# Design review: a minibinder against CheX

The starting design is a 64-residue minibinder that lays its first helix across a sheet of the chemotaxis protein CheX, from a Deltaproteobacteria bacterium, and pairs its third strand with the sheet's edge. All structures and outcomes here are computed predictions, with no affinity measurements behind them.

Target sequence: MRTAVEAKMSTAAELCQNVQDLFGEAVSRALADIFSEMIPLPLGAAGDVEKRPEQFEDGFSALVGFVGDRRGLFGIHCNRELGQQCYQAMLGMDDDGTDEDIRDLVGEVANMLAGGVKAFLLDTGMSIEIAVPQVFSGGRYQVYLPAGGRWNGWVFQVNDAEILVELKLLD

Starting design: MSDLERQAERLAQAFIAALGPNATATIEPYREDEDDDIYDTVGITVTSDDGVFRIRIDELVRSR

The predicted pose of the binder on its target:
């Protein structure tokens, strides 16, 4: 009852913060579902990231743009060793895979993450359309996001490594 | 076309879809010599109404 009145009185900054909290919950739930159903590896609790890393080494990344009630992009980053472990766990085989195999896996994770986020947000009354994930890898690379908007990052522990998930809301 | 350049083109297309129809991309392949190593490098710059997105990917071609 009080919530409806408070929502009408909320500032733009408060609304932006609520949206980012909503995305954070959606990301955490979607990633947990992926690691419970597709990649049977223990997924640790999310840790917040205050400073965005711009340089990656020997890694695999997927970026997914989205539009609709909100606009932005998701990023998922992991190193080669973790990518190989996820690939092996998904297959149930001792096979490291090729770089293309690991890129395909990371792209599928990105697609499932974005789809899970979309479904979660729709249940809250927010509609987004996701683009096809774009995956890349390399021995050394840098990713610079636009300066405007709001950024959040989360790290999730998997084995002895971390998956970085990031969100850039552009509005 | 190299694997790096193909990755760059796909990424540019994805961000144009997310950043709106006025978004444009520039892909700049070049070779970098750093600390006696030679890299193939691709730079992607995506420009939109919301700002500029950049990616630089280095791939080692030859070591000293």
């Amino acid at each position: 009852m009080r919530t409806a009145v408070e929502a009408k009185m909320s500032t733009a900054a408060e609304l932006c913060q609520n949206v980012q909290d909503l995305f954070g919950e959606a990301v955490s739930r979607a990633l947990a579902d992926i690691f419970s159903e597709m990649i049977p590896l223990p997924l640790g609790a999310a840790g917040d990231v205050e400073k965005r890393p711009e340089q990656f080494e020997d890694g695999f990344s997927a970026l997914v743009g989205f539009v609709g009630d909100r606009r932005g992009l998701f990023g998922i980053h992991c190193n080669r060793e973790l990518g190989q472990q996820c690939y092996q766990a998904m297959l149930g085989m001792d096979d490291d895979g090729t770089d293309e195999d690991i890129r395909d896996l990371v792209g599928e994770v990105a697609n499932m993450l974005a789809g899970g986020v979309k479904a979660f947000l729709l249940d809250t009354g927010m509609s987004i359309e996701i683009a096809v994930p774009q995956v890349f890898s390399g021995g050394r690379y840098q990713v610079y996001l636009p300066a405007g908007g709001r950024w959040n990052g989360w790290v999730f522990q998997v084995n002895d490594a971390e998956i970085l998930v990031e969100l850039k809301l552009l509005d | 076309m190299s694997d790096l350049e193909r990755q760059a083109e796909r990424l540019a297309q994805a961000f144009i879809a997310a950043l709106g129809p006025n978004a444009t991309a520039t892909i700049e392949p070049y070779r970098e010599d750093e600390d006696d190593d030679i890299y193939d490098t691709v730079g992607i710059t995506v420009t939109s109404d919301d700002g500029v997105f950049r990616i630089r990917i280095d791939e080692l071609v030859r070591s000293r």

Every residue cited with a number of 63 or higher belongs to CheX, and the rest belong to the binder. From the helix, Q7, L11, A14, F15 and A18 cover target L63, G65, L73, Q134 and F136. Along the strand, R54, R56 and D58 make backbone hydrogen bonds to target Y144, Q142 and R140, while F53, I55 and I57 rest on hydrophobic side chains. Each step modifies the best design so far, called the parent.

Step 1. L11E+I55H replaces two residues lying against target F136, with L11 also touching Q134. The predicted verdict is a large loss, and the parent stays. The variant has no reliable bound pose. Polar side chains probably suit the aromatic surface of F136 poorly, though the two effects cannot be separated.

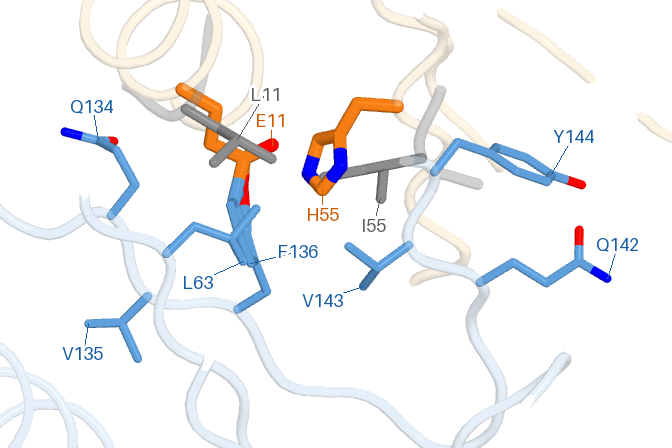
L11E and I55H near target Q134, F136 and V143, with old side chains gray, new ones orange and target residues blue. Here and below, any dashes link polar atoms that lie close in one sampled model; the description keeps to bonds found in a majority of the models.

Step 2. A18F+I57R changes a helix residue over target G65 and a strand residue against F136 and Y141. Incorporating the pair is expected to reduce affinity, so it is dropped. No dependable pose emerges. A charge in the aromatic surroundings of position 57 is a plausible cause, but neither substitution is tested alone.

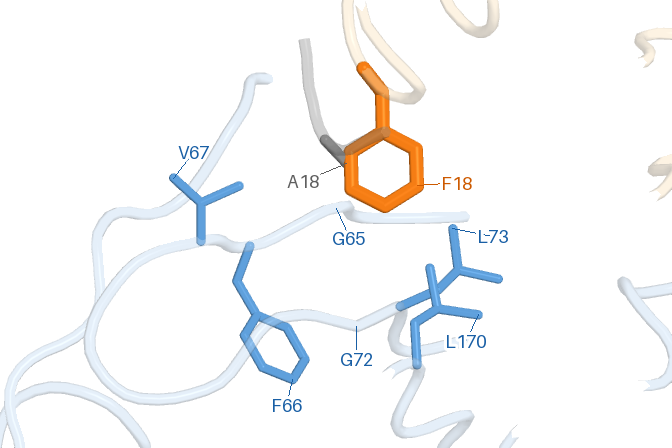
A18F beside target G65, F66, V67 and L73.

Step 3. L11F+A14L+G51P alters L11, on target Q134 and F136, A14, on Q134, and a loop glycine that grazes P146. The variant is predicted to bind far worse and is discarded. It cannot be placed with confidence. The larger helix residues may crowd the sheet, or proline may distort the loop.

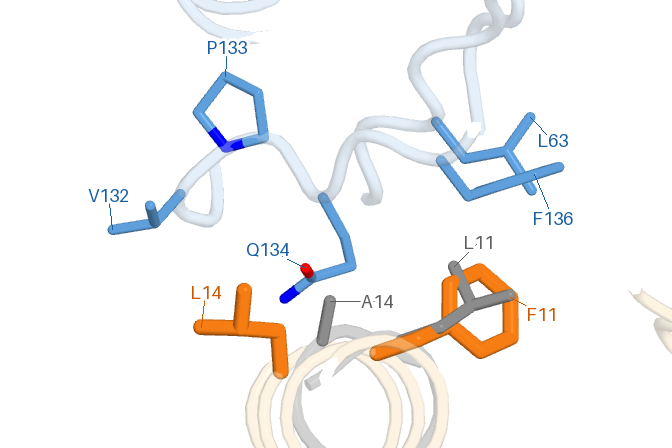
L11F and A14L near target P133, Q134 and F136.

Step 4. R10E+E34D reverses a helix charge that brushes target Q134 and shortens a first-strand acid paired with R140. What this does, in the model, is leave binding about as it was, and the parent is retained. D34 keeps the salt bridge, E10 has no lasting contact, and L11 loses Q134. Either acid appears able to reach R140.

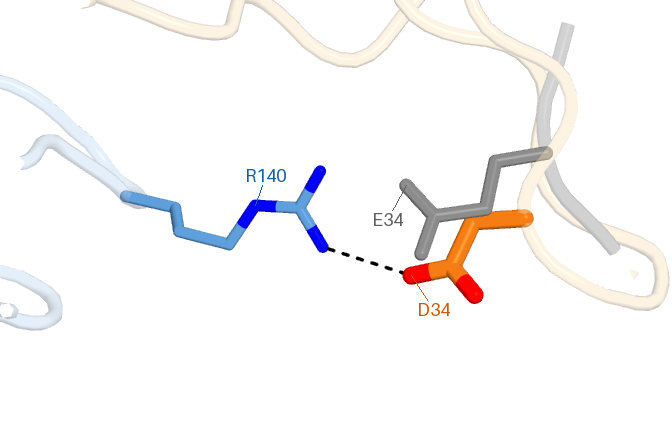
E34D beside target R140.

Step 5. L19Y+F53M changes a helix residue in slight contact with target R71 and L170, and a strand residue against L63, L73, V143, L145 and P146. The computed verdict is a gain, and this becomes the parent. M53 keeps only L145 and P146, while Y19 takes up L73. The two may share this hydrophobic patch more comfortably.

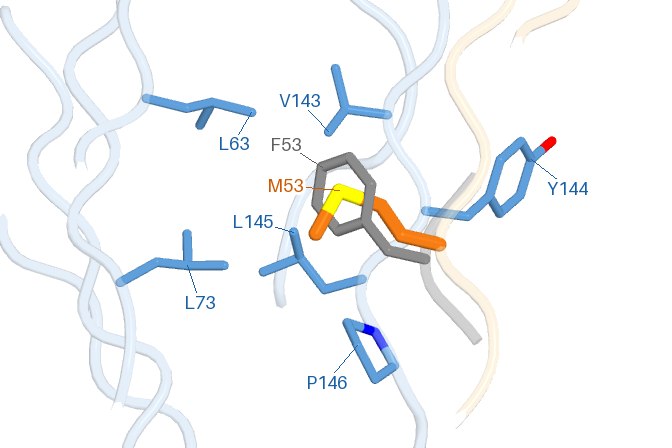
F53M among target L63, L73, V143, L145 and P146.

Step 6. A14N+R54I replaces the helix alanine on target Q134 and the strand arginine paired with Y144. Incorporating both is predicted to boost affinity, and they carry forward. N14 meets V132 and hydrogen-bonds to the P133 backbone, I54 preserves the Y144 contacts, and R10 gains a salt bridge to target E100. The new polar bonds and isoleucine's preference for strands could each contribute.

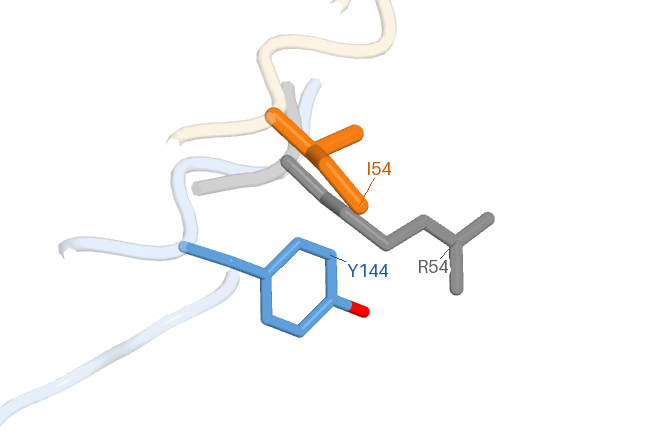
R54I beside target Y144.

Step 7. A18F+Y39W+D58E changes A18, now just skimming target A131, V132 and Q134, and two strand residues against R140. The variant binds better in the model and becomes the parent. F18 spreads over G65, F66, V67, G72, L73 and L170. W39 adds contact with G139, and E58 adds a backbone bond to it. Target G65 and G72, lacking side chains, seem to leave room for a ring, which makes I57R the likelier problem in step 2.

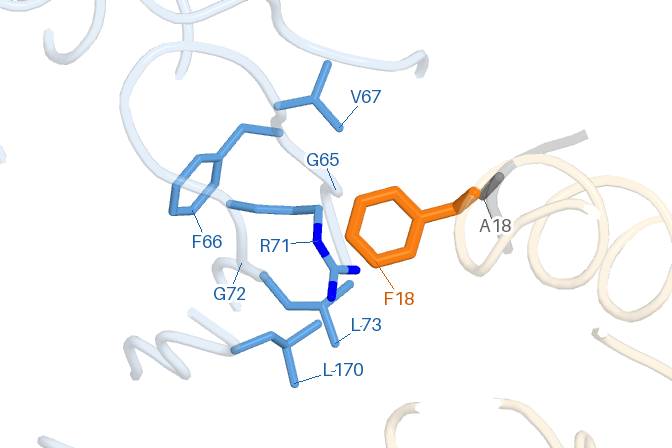
A18F near target G65, G72, L73 and L170, with the old binder laid onto the new pose.

Step 8. F18A+R56L removes that ring and replaces the arginine whose backbone pairs with target Q142. The effect is to reduce predicted binding, so the parent stands. L56 keeps the backbone bond, but A18 only grazes A131 and Q134, and neighbouring N14, F15 and Y19 each lose an interaction. Uncovering the G65 patch is the likely cost.

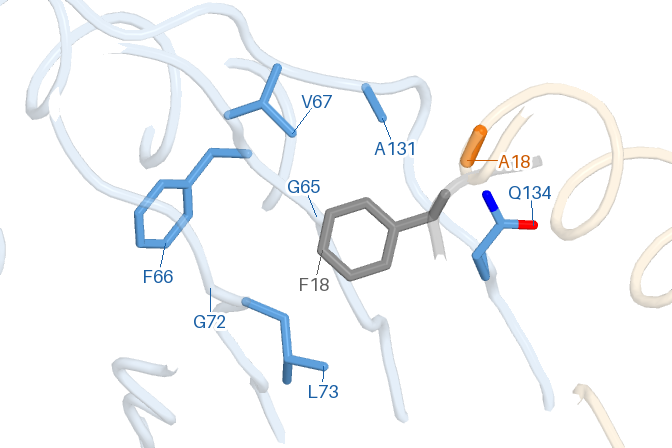
F18A near target G65, L73, A131 and Q134.

Step 9. W39Q+D50L replaces the tryptophan on target G139 and R140, and a loop aspartate that pairs with R71 and touches L170. The modelled verdict is a large loss, and neither is kept. Q39 has no stable contact, L50 touches R71 and L170 without a salt bridge, and F18 slips off L73 and L170. Losing the ring, the charge or both may unsettle the interface.

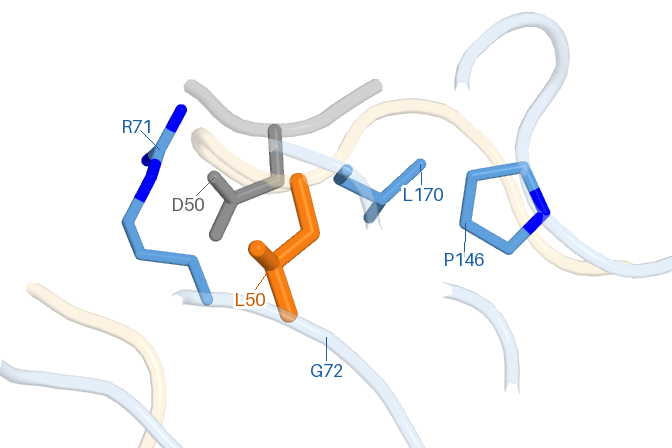
D50L near target R71 and L170, with the old binder laid onto the new pose.

Step 10. F15W+V52Y enlarges a helix residue on target L63 and Q134, and a strand residue at the fringe of Y144, L145 and P146. Incorporating them is expected to lower affinity, and the parent is unchanged. Both keep their partners, but F18 and D50 lose L170, and Y19 loses P146. The extra bulk may displace its neighbours.

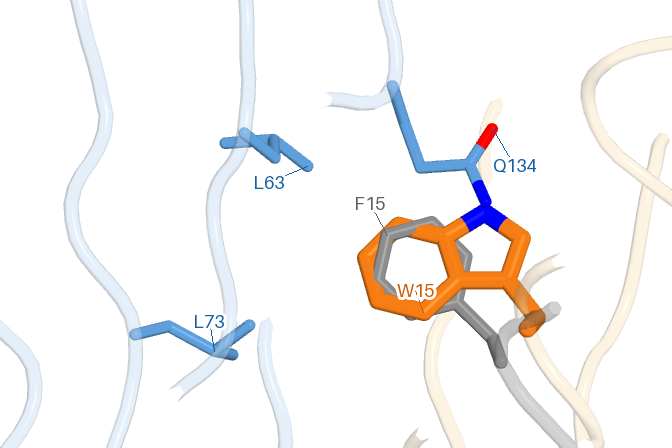
F15W beside target L63, L73 and Q134.

Step 11. Y19F+R31D removes the hydroxyl from a ring on target P146 and L170, and reverses a first-strand charge with no persistent target partner. The variant is predicted to bind about as well and is not adopted. F19 retains only P146, while M53 gains L145 and P146. The hydroxyl appears dispensable.

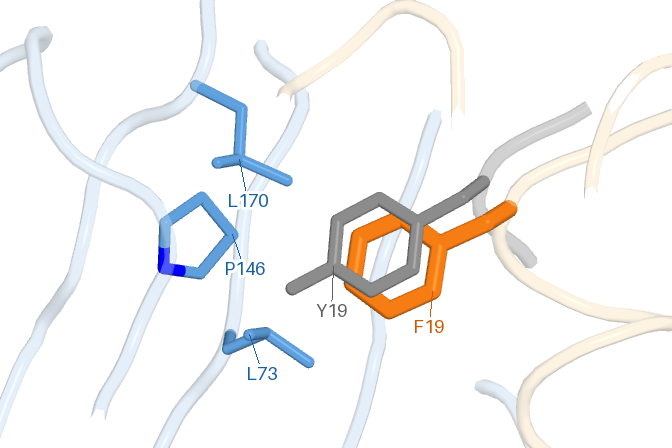
Y19F near target L73, P146 and L170.

Step 12. Y19F+E58G combines the same ring change with removal of a strand side chain that lies against target R140 and forms a salt bridge with it. What the pair does is boost predicted binding, making it the parent. F19 stays on P146, and G58 keeps the backbone bonds to G139 and R140. Given step 11, E58G is the likelier contributor, although the contacts do not explain why giving up a salt bridge would help.

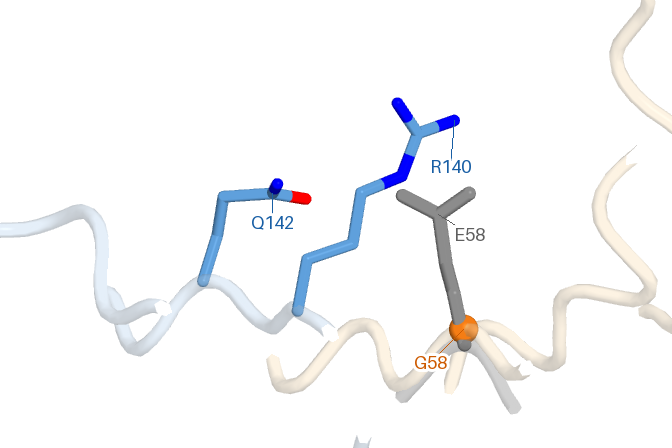
E58G beside target R140 and Q142.

Step 13. E5Q+G58E neutralizes a helix residue with no regular target contact and restores glutamate where glycine bonds through its backbone alone. The predicted verdict is a loss, so the parent remains. E58 regains its salt bridge to target R140 while E34 loses its own. The acids may be competing for one arginine, though an effect of E5Q is not excluded.

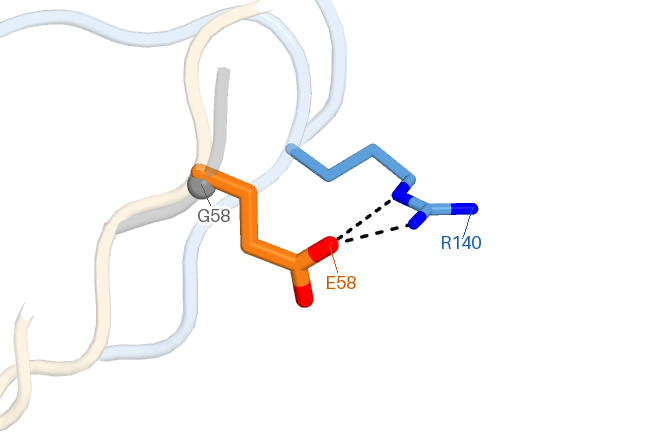
G58E beside target R140.

Step 14. N14E+R56P changes the helix residue hydrogen-bonded to target Q134 and the strand residue paired with Q142. Incorporating these is predicted to reduce affinity sharply, and they are rejected. No trustworthy pose is found. Proline lacks the amide hydrogen used in strand pairing and probably disrupts it, and the charge at position 14 may add to the cost.

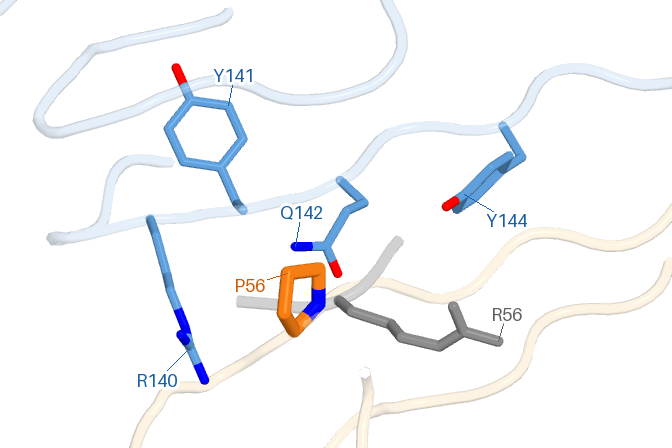
R56P near target R140, Y141, Q142 and Y144, with the variant laid onto the earlier design's pose.

Step 15. M53I+I55V alters strand residues resting on target L145 and P146, and on F136, respectively. The variant binds about as well in the model, and the parent is kept. I53 holds P146, V55 holds F136, and F19 shifts from P146 to L73. These sites seem to tolerate modest changes that stay hydrophobic.

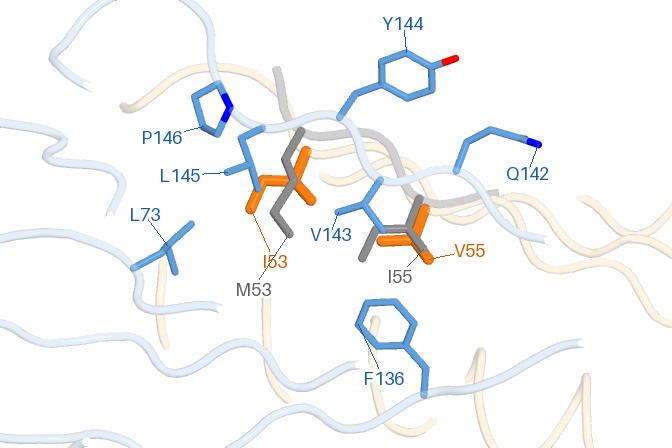
M53I and I55V near target F136, L145 and P146.

Step 16. D3I+F18V+F19W changes three helix residues: D3 pairs with target R103, F18 covers G65, F66, L73 and L170, and F19 touches P146. Their effect is to reduce computed binding, and they are dropped. I3 loses contact, V18 scarcely reaches G65 and A131, and W19 moves to L73. As in step 8, a smaller residue 18 is a likely cause, here alongside a lost salt bridge.

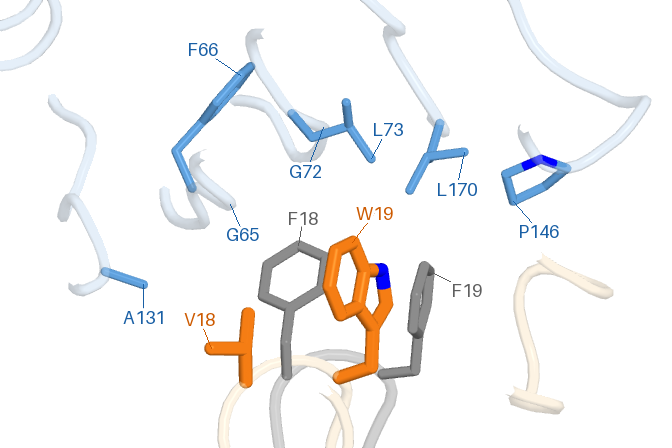
F18V and F19W near target G65, L73, A131 and P146.

Step 17. E32D+D50W shortens a first-strand acid paired with target R140 and replaces the loop aspartate on R71 and L170. The predicted verdict is neutral, and the parent stays. D32 keeps its salt bridge, and W50 lies on V67, R71, G72 and L170, while F18 loses L73 and L170. The new packing may offset those losses and the missing salt bridge to R71.

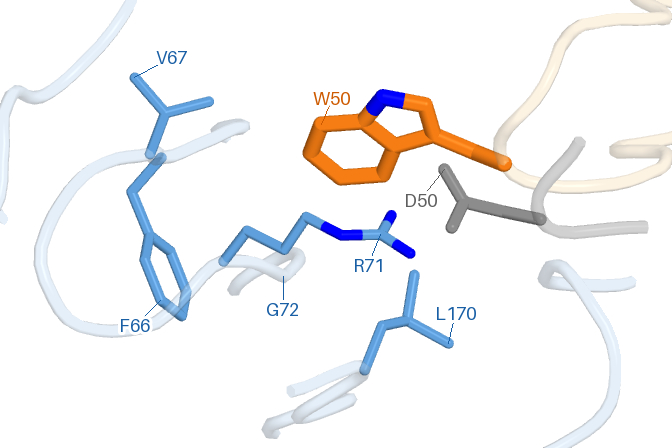
D50W among target V67, R71, G72 and L170.

The best design overall comes from step 12. It carries A14N+A18F+L19F+Y39W+F53M+R54I+D58G, has a confidently modelled interface, and is predicted to bind far better than the start.

Final design: MSDLERQAERLAQNFIAFFGPNATATIEPYREDEDDDIWDTVGITVTSDDGVMIIRIGELVRSR

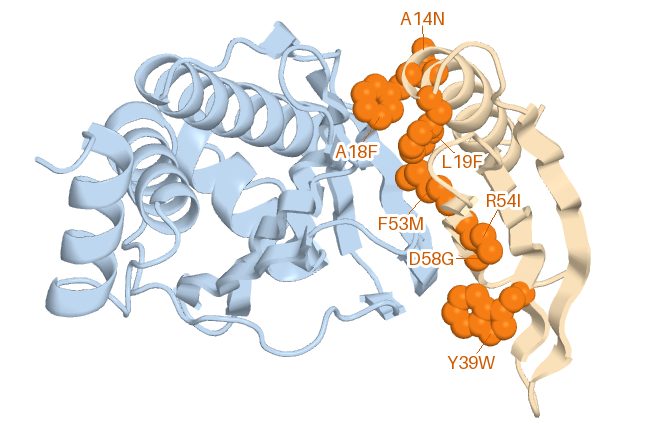
The final complex, with CheX pale blue, the binder pale orange and side chains that differ from the start as orange spheres.

The predictions favor a binder that extends the CheX sheet and covers its hydrophobic face, although the grouped substitutions make each position's role an inference. Binder positions 54, 56 and 58 supply backbone bonds to the target edge from G139 to Y144, and glycine suffices at 58. Positions 11, 55 and 57 suit aliphatic side chains around target F136, as does 53 beside P146. On the helix, the favored set is asparagine at 14, phenylalanine at 15, phenylalanine at 18 over target G65, and phenylalanine or tyrosine at 19. Target R140 is well served by tryptophan at 39 and acids at 32 and 34, while position 50 accepts aspartate or tryptophan beside target R71.

The predictions argue against charged or polar replacements at 11, 55 and 57, proline in the pairing strand, larger rings at 11 or 15, a small residue at 18, an extra acid at 58, and giving up W39 and D50 together.